# Side-chain replacements in a nanobody directed at RimP

The starting design was a 126-residue nanobody, modelled with its CDR2 along a β-strand of the ribosome maturation factor RimP from Treponema and its CDR3 against a neighbouring helix.

Target sequence: MEFILKKDIPYFSDCEPLVENSGFKLVDLNVFKRQDSWQVKAVIKGEKGVSVKDCASIHRILQARLEAILSSQDVVMEVSSPGINRVIKRSTELFAFKGEQAEIWDSAITEWRRGILKEVTEKNVTLTVNDTDIVIPYENIKKARCNL

Starting nanobody: QVQLVESGGGLVQAGDSLRLSCAASGRTFSRHAMGWFRQALGKEREFVAVISSNGSFLYYTDSVKGRFTISRDNAKNTVYLQMNSLKPEDTAVYYCARGKGDIFDSYDGLGDVDYWGQGTQVTVSS

Here is the predicted structure of the unmutated complex.
């Protein structure tokens, strides 16, 4: 799992409030240029899942914002849910799974910890395992799985 | 009147790939969103993937994300579904669908459809 701050993900701070104001969480955002078109992959999460209508609504809002920021109308966007048994790629994704079950490979004990993701900060997470809260710093998180 | 004709279905083993194609008749293909839906035996037809008319919006159901890719070629009036890492759970009749507008934005996608193809069977054995 890569450690990264939300502020260091390109355009994340521009997009996250729009997604949250629509009642969803922005799990991840990738914006990159390929030849002469911008490619955008947005992962969103809702409490009761994400419908086609929800994705279309988020697409319209993000498309308009990113076209303005990038000064381009050549933007191809994929909007999707996180996927079942998601392998977490970047630490910022964990914020969207607060309160849900997670699996974390903890290098301090060389073992998987499985429990409820109680708290997520910029430095660590708190995982509740069998009613015991365990604080795991990001440098000890080798792998994480969410949306189980 | 628009006709949608699917092809590329068949019997494969788990882990295999298939590519579905859907040829659309008519002169307005490039103005319409296109989608793939599927129906397994004894289940309701469900959304799989959609693509907007100009290709700027793509969306996939959770169970196929990362494995399936929708694309379109407006010059050939054709929409495609590349299906990789197939699982027995993907066994279904796959339907091509044309949207009423340039994007699918109803709750389940079904309310957006104005024309259906006849379907192509995909069977994935374990």
């Amino acid at each position: 799992m890569e450690f990264i701050l939300k502020k260091d993900i390109p355009y994340f701070s521009d997009c996250e409030p729009l997604v949250e104001n629509s009642g969803f969480k922005l799990v991840d955002l990738n914006v990159f240029k390929r030849q002469d078109s911008w490619q955008v992959k947005a992962v969103i999460k809702g409490e009761k899942g994400v419908s086609v209508k929800d994705c279309a609504s988020i697409h319209r809002i993000l498309q308009a914002r990113l076209e303005a920021i990038l000064s381009s109308q050549d933007v191809v966007m994929e909007v999707s849910s996180p996927g079942i048994n998601r392998v977490i790629k970047r630490s910022t994704e964990l914020f969207a799974f607060k309160g849900e079950q997670a699996e974390i490979w903890d290098s301090a004990i060389t073992e998987w910890r499985r429990g409820i993701l109680k708290e997520v900060t910029e430095k660590n997470v708190t995982l509740t395992v069998n009613d015991t809260d365990i604080v795991i710093p990001y440098e000890n998180i080798k792998k994480a799985r969410c949306n189980l | 009147q628009v006709q949608l004709v699917e092809s590329g279905g068949g019997l494969v083993q788990a882990g295999d790939s298939l590519r579905l194609s859907c040829a659309a008749s008519g002169r307005t293909f490039s103005r319409h969103a296109m989608g793939w839906f599927r129906q397994a035996l004894g289940k309701e037809r469900e959304f799989v993937a959609v693509i907007s008319s100009n290709g700027s919006f793509l969306y996939y159901t959770d169970s196929v994300k990362g494995r399936f890719t929708i694309s379109r070629d407006n010059a050939k009036n054709t929409v495609y579904l590349q299906m990789n890492s197939l699982k027995p759970e993907d066994t279904a009749v796959y339907y091509c669908a044309r949207g009423k507008g340039d994007i699918f934005d109803s709750y389940d996608g079904l309310g957006d459809v104005d024309y259906w193809g006849q379907g192509t069977q995909v069977t994935v054995s374990s």

Numbering runs sequentially along each chain, without an antibody scheme. In CDR2, Ser56 and Leu58 made backbone hydrogen bonds to the target strand around Met77, while Phe57 and Tyr59 lay between that strand and the helix. In CDR3, Asp105 formed a salt bridge with target Arg60, and Ser106 and Tyr107 met the start of the helix. Framework residues added contacts, including Tyr60 with target Glu78 and Lys65 with target Ser80.

All structures were computer models, and all binding effects were predictions drawn from them, never measurements. Each candidate carried replacements in the nanobody and was compared with the incumbent, the best design up to then.

## Phe57Thr

The Phe57Thr variant was predicted to bind the target worse than the starting design. The phenyl ring had rested against target Cys55, Ala56, His59 and Val79, spanning helix and strand. The candidate could not be placed reliably, perhaps because threonine is too short and polar to fill that space.

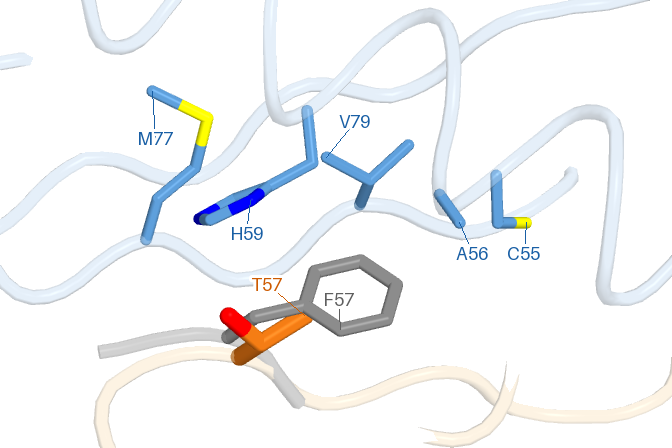
Phe57Thr beside target Cys55, Ala56, His59, Met77 and Val79, with the old side chain gray, the new one orange and target residues blue. The close-ups each come from a single predicted structure, whose polar contacts are dashed; the text counts only contacts that most of the models share.

## Phe57Leu/Phe104Gly/Ser106Pro

Phe57Leu/Phe104Gly/Ser106Pro greatly weakened predicted binding, and no dependable pose emerged. The candidate gave up the ring at 57 and another that had grazed target Val52 and Ala56. Proline, which lacks an amide hydrogen, also stiffened a backbone that had bonded to target Lys53. The effects could not be separated.

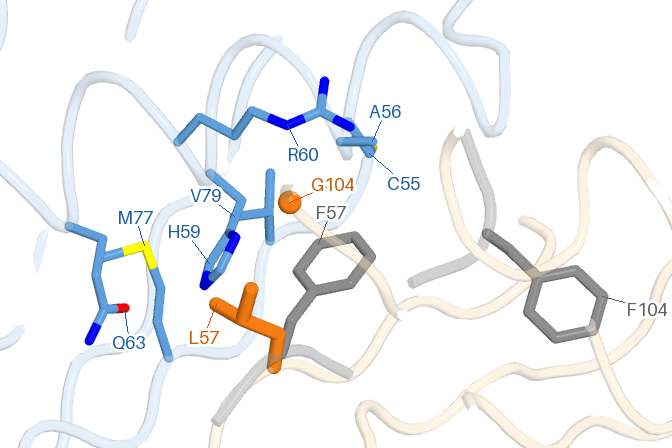
Phe57Leu and Phe104Gly overlaid on the earlier pose, near target Cys55, Ala56, His59 and Val79.

## Phe57Trp/Gly109Asp

With Phe57Trp/Gly109Asp in place, the modelled target was engaged far worse than by the incumbent. Tryptophan may have been too large for the phenylalanine site, and aspartate brought a charge where glycine had brushed the nonpolar target Val52. Without a settled pose, both explanations remained conjecture.

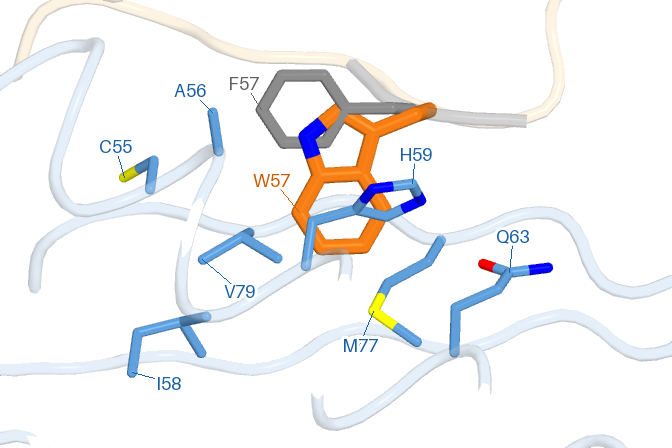
Phe57Trp overlaid on the earlier pose, among target Cys55, Ala56, Ile58, His59 and Val79.

## Ser106Phe

Ser106Phe appeared unfavorable to predicted binding and left the pose uncertain. Serine had bonded to target Lys53 backbone to backbone. Phenylalanine has the same backbone atoms, so its bulk may instead have disturbed how the loop lay against the helix.

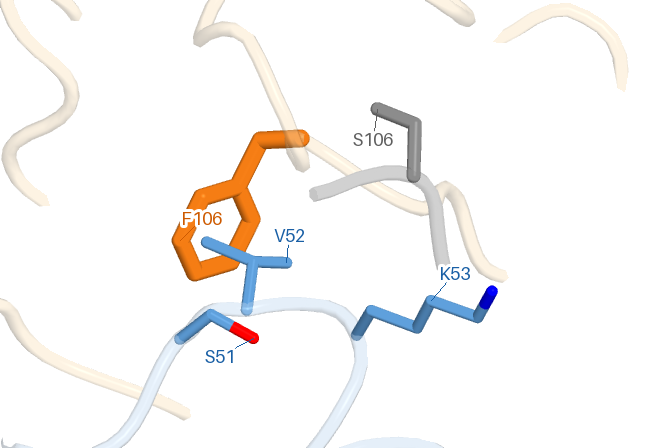
Ser106Phe overlaid on the earlier pose, beside target Ser51, Val52 and Lys53.

## Ser106Arg

The Ser106Arg variant was expected to bind much worse, again with no trustworthy placement. Arginine is long as well as positive, so repulsion from target Lys53 may have added to a problem of size.

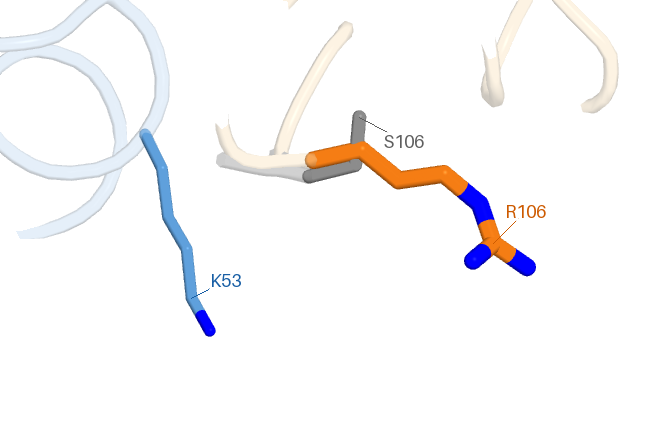
Ser106Arg beside target Lys53.

## Leu58Met/Phe104Met/Gly109Glu

Leu58Met/Phe104Met/Gly109Glu sharply weakened computed binding, and the complex was not clearly defined. Leu58 had paired its backbone with target Met77 and Val79, which methionine could in principle also do. The other replacements altered light contacts near target Val52, one by adding a charge. No single cause was isolated.

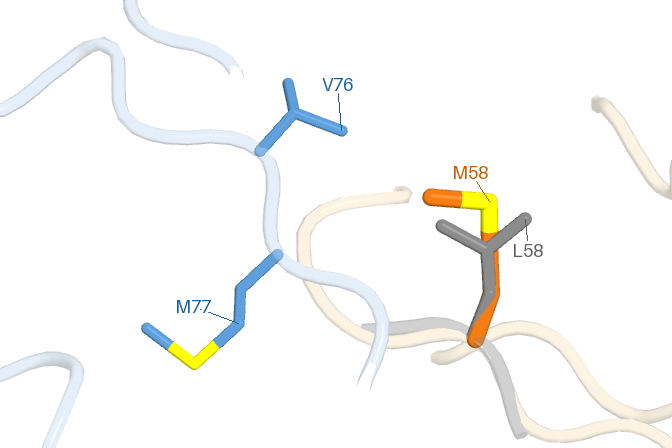
Leu58Met beside target Val76 and Met77.

## Phe57Lys/Ser106Lys/Tyr107Trp

With Phe57Lys/Ser106Lys/Tyr107Trp, predicted engagement fell far below the incumbent's, and no credible pose was found. One lysine put a charge into the largely nonpolar site of Phe57, and the other approached target Lys53. Tryptophan enlarged a residue that had leaned on target Ser51 and bonded to the backbone of Val52. Any of these could have hurt.

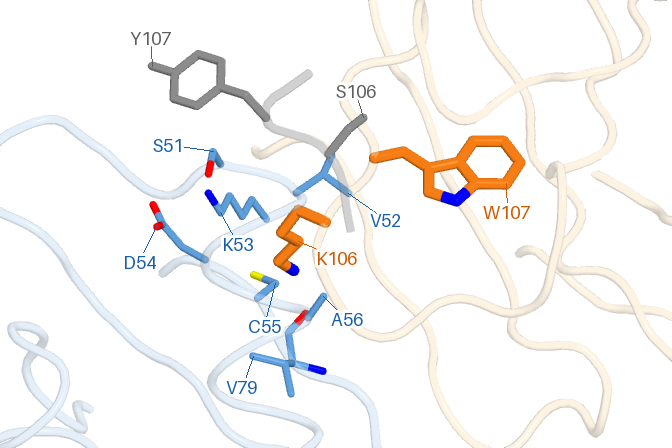
Tyr107Trp and Ser106Lys overlaid on the earlier pose, near target Ser51, Val52, Lys53 and Asp54.

## Ile103Asp

Ile103Asp seemed unfavorable to binding in the model. Isoleucine had only skimmed target Ala56, His59 and Arg60. Aspartate might have paired with that arginine, but no stable placement resulted, suggesting that nonpolar cover mattered more here than another charge.

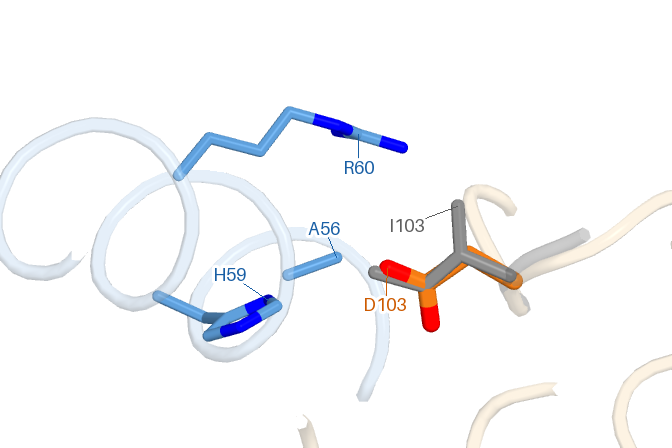
Ile103Asp beside target Ala56, His59 and Arg60.

## Ser56Thr/Tyr59Phe/Gly109Thr

The Ser56Thr/Tyr59Phe/Gly109Thr variant was predicted to bind better, and it became the incumbent. Thr56 kept serine's backbone bonds to target His59 and Met77 and added a side-chain hydrogen bond to His59. Thr109 settled against target Val52, which glycine had hardly reached. Phe59 stayed on target Val52, Cys55 and Ser80 but lost the contact with Val79 and, lacking a hydroxyl, the bond to the Val50 backbone.

Elsewhere, binder Leu58 gained contacts with target Val76 and Glu78, while binder Ser106 and Tyr107 lost their backbone bonds to the helix. The gains apparently outweighed the losses, though no replacement could be credited alone.

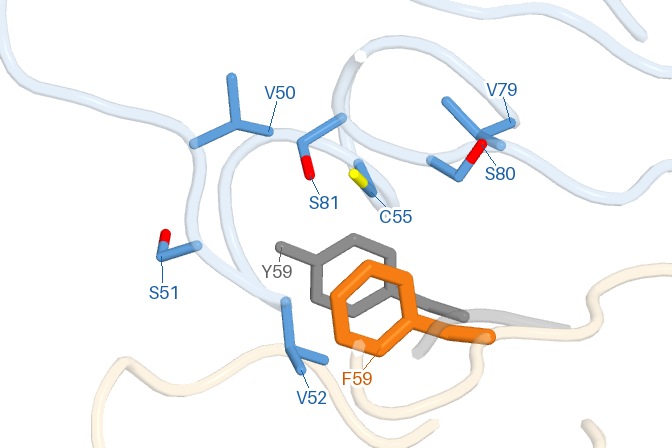
Tyr59Phe among target Val50, Val52, Cys55, Val79 and Ser80.

## Phe59Tyr/Asp105Glu

Phe59Tyr/Asp105Glu strengthened predicted binding, and both replacements were carried forward. The restored tyrosine touched target Val52 and Cys55, but left Ser80 and did not recover its bond to Val50. Glutamate, one methylene longer than aspartate, kept the salt bridge to target Arg60. Binder Phe57 now reached target Val52 as framework Phe47 left it, and binder Leu58 gained contact with target Met77. The benefit may have come from this resettling, since neither replaced residue found a new partner.

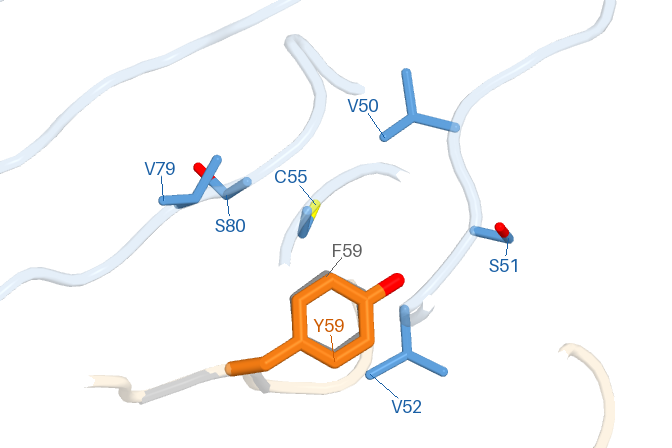
Phe59Tyr among target Val50, Val52, Cys55, Val79 and Ser80.

## Gly55Thr/Phe57Pro/Phe104Leu

With Gly55Thr/Phe57Pro/Phe104Leu, the target was predicted to be engaged far less well, in no definite pose. Gly55 had been in marginal contact with target Val76, and Phe104 with target Val52 and Ala56. Proline was the likeliest culprit, though not an isolated one, since it removed the central ring and constrained the backbone between two strand-pairing residues.

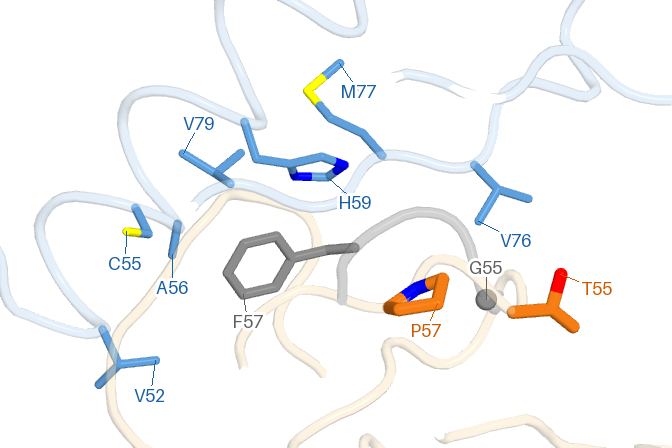
Phe57Pro and Gly55Thr overlaid on the earlier pose, near target Cys55, His59, Val76 and Met77.

## Gly101Thr

Gly101Thr appeared inconsequential for predicted binding and was not kept. Neither glycine nor threonine made lasting contact with the target, so the added side chain presumably had little to gain or disrupt.

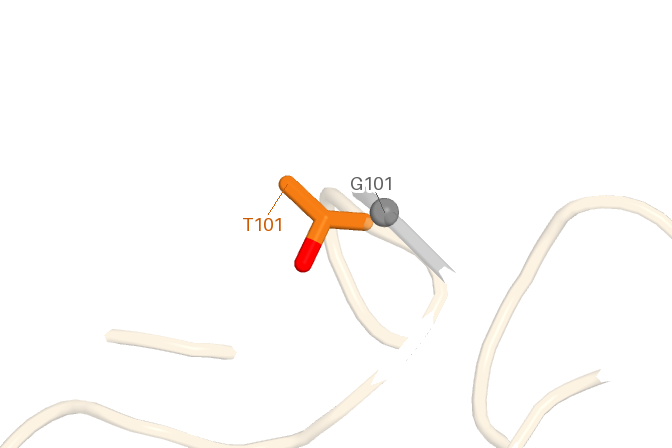
Gly101Thr, with no target residue close enough to be drawn.

## Tyr107Phe

The Tyr107Phe variant was predicted to bind far worse. In the incumbent, tyrosine lay against target Ser51 and Lys53, whereas phenylalanine held no consistent contact. CDR2 loosened too: Phe57 lost target Val52, and Leu58 lost its side-chain contact with target Met77 and its backbone bond to Val79. The hydroxyl may have helped a ring sit on this polar patch, although no hydrogen bond from it was seen.

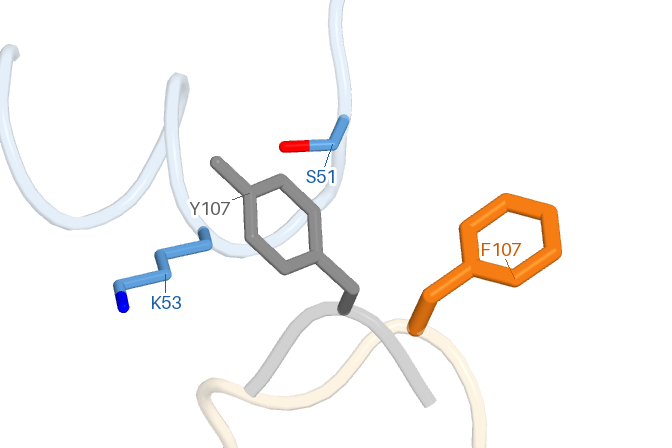
Tyr107Phe beside target Ser51 and Lys53.

## Tyr107Leu

Tyr107Leu strengthened computed binding and gave a new incumbent. Leucine left target Ser51 and Lys53 for Val52, an aliphatic partner well matched to it. A hydroxyl was therefore not required, and the branched chain may have fitted where a flat phenyl ring could not. The gain came even though binder Glu105 lost its salt bridge, Asp62 its bond to target Ser81, and Thr109 its contact with target Val52.

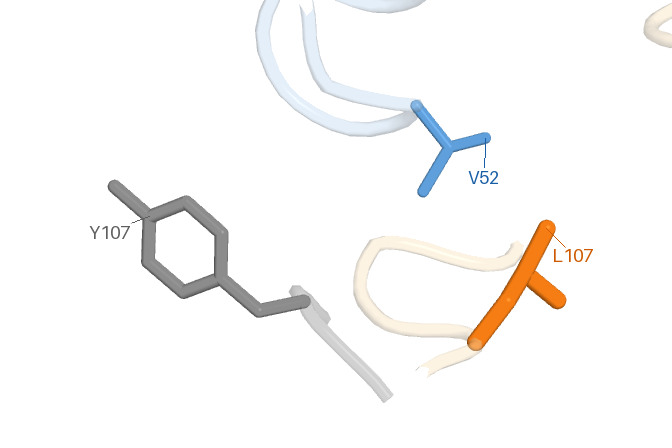
Tyr107Leu beside target Val52, with the old binder overlaid on the new pose.

## Thr56Ser/Phe57Leu

With Thr56Ser/Phe57Leu, modelled engagement was much poorer than the incumbent's, and the placement became unreliable. Thr56 had bonded to target His59 and Met77 and by now also touched Gln63. Serine lacks its methyl group, while leucine offers less flat surface than Phe57 had laid between helix and strand. Since serine had supported a pose in the starting design, suspicion fell mainly on leucine.

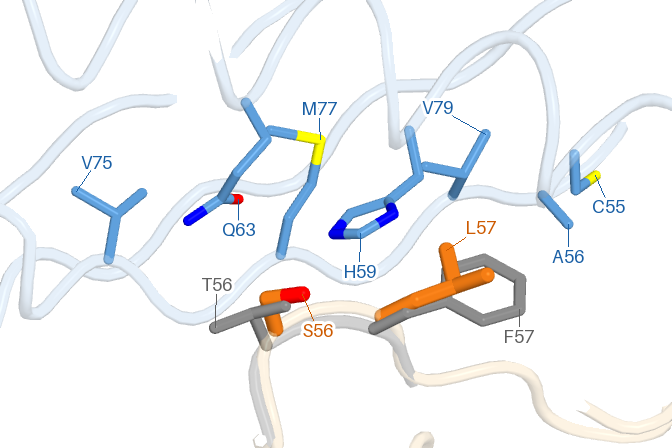
Phe57Leu and Thr56Ser overlaid on the earlier pose, near target Cys55, His59, Gln63 and Met77.

## Tyr59Asn/Ser106Tyr

Tyr59Asn/Ser106Tyr seemed strongly unfavorable to predicted binding and yielded no convincing pose. Small, polar asparagine replaced a ring that had covered target Val52 and Cys55. Tyrosine added bulk where serine had only grazed target Val52. Either could have been responsible.

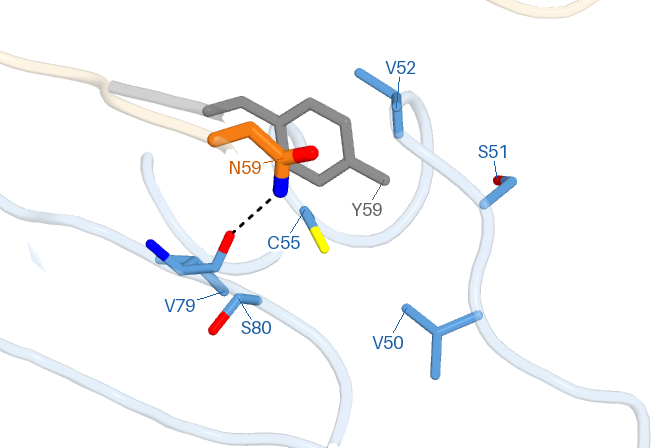
Tyr59Asn among target Val50, Val52, Cys55, Val79 and Ser80.

## Gly55Tyr/Ile103Tyr

The Gly55Tyr/Ile103Tyr variant was expected to bind about as well as the incumbent, which was retained. Tyr55 went beyond glycine's faint contact, lying against target Val76 and bonding to Asp74. Where isoleucine had touched target Ala56, Tyr103 also reached Arg60 and His59, hydrogen-bonding to the latter. These added contacts did not explain the unchanged outcome.

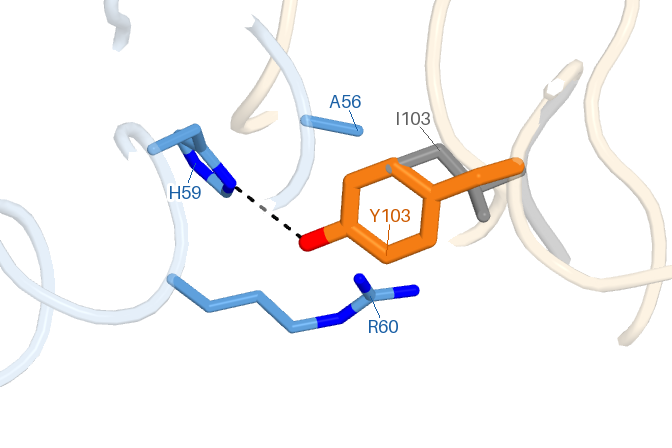
Ile103Tyr beside target Ala56, His59 and Arg60.

## The final design and what the target favored

The best design overall carried Ser56Thr/Asp105Glu/Tyr107Leu/Gly109Thr, with Tyr59 restored. Its interface was modelled with confidence, and it was predicted to bind far better than the starting design.

Final nanobody: QVQLVESGGGLVQAGDSLRLSCAASGRTFSRHAMGWFRQALGKEREFVAVISSNGTFLYYTDSVKGRFTISRDNAKNTVYLQMNSLKPEDTAVYYCARGKGDIFESLDTLGDVDYWGQGTQVTVSS

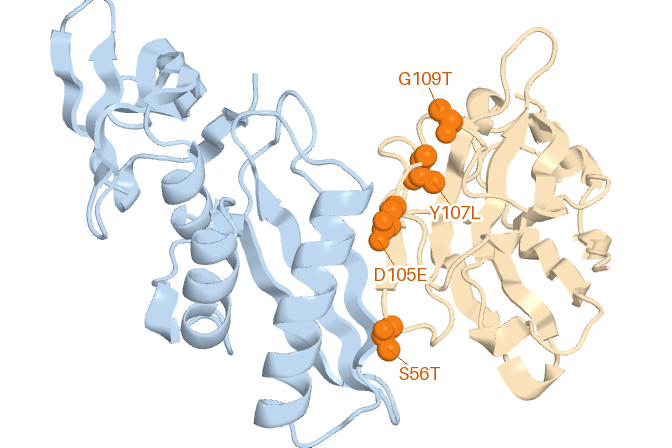
The final complex, with the target pale blue, the binder pale orange and side chains that differ from the start as orange spheres.

The predictions favored an interface built on binder positions 56 to 59. Thr56 bonded to target His59, and it and Leu58 paired their backbones with the target strand at Met77 and Val79. Position 57 favored phenylalanine, lying across target Val52, Cys55, Ala56, His59 and Val79, and every candidate that replaced it fared worse. Position 59 suited an aromatic ring over target Val52 and Cys55. Framework Tyr60 and Lys65 extended the contact to target Glu78, Ser80 and Ser81.

In CDR3, the predictions favored leucine at 107 against target Val52, a small residue at 106, and an uncharged side chain such as isoleucine or tyrosine at 103 over target Ala56. The salt bridge to target Arg60 appeared dispensable. The models argued against phenylalanine at 107, bulky or positive residues at 106 and aspartate at 103. More tentatively, because these changes were only tried in combination, they also disfavored acidic residues at 109 and the loss of Phe104.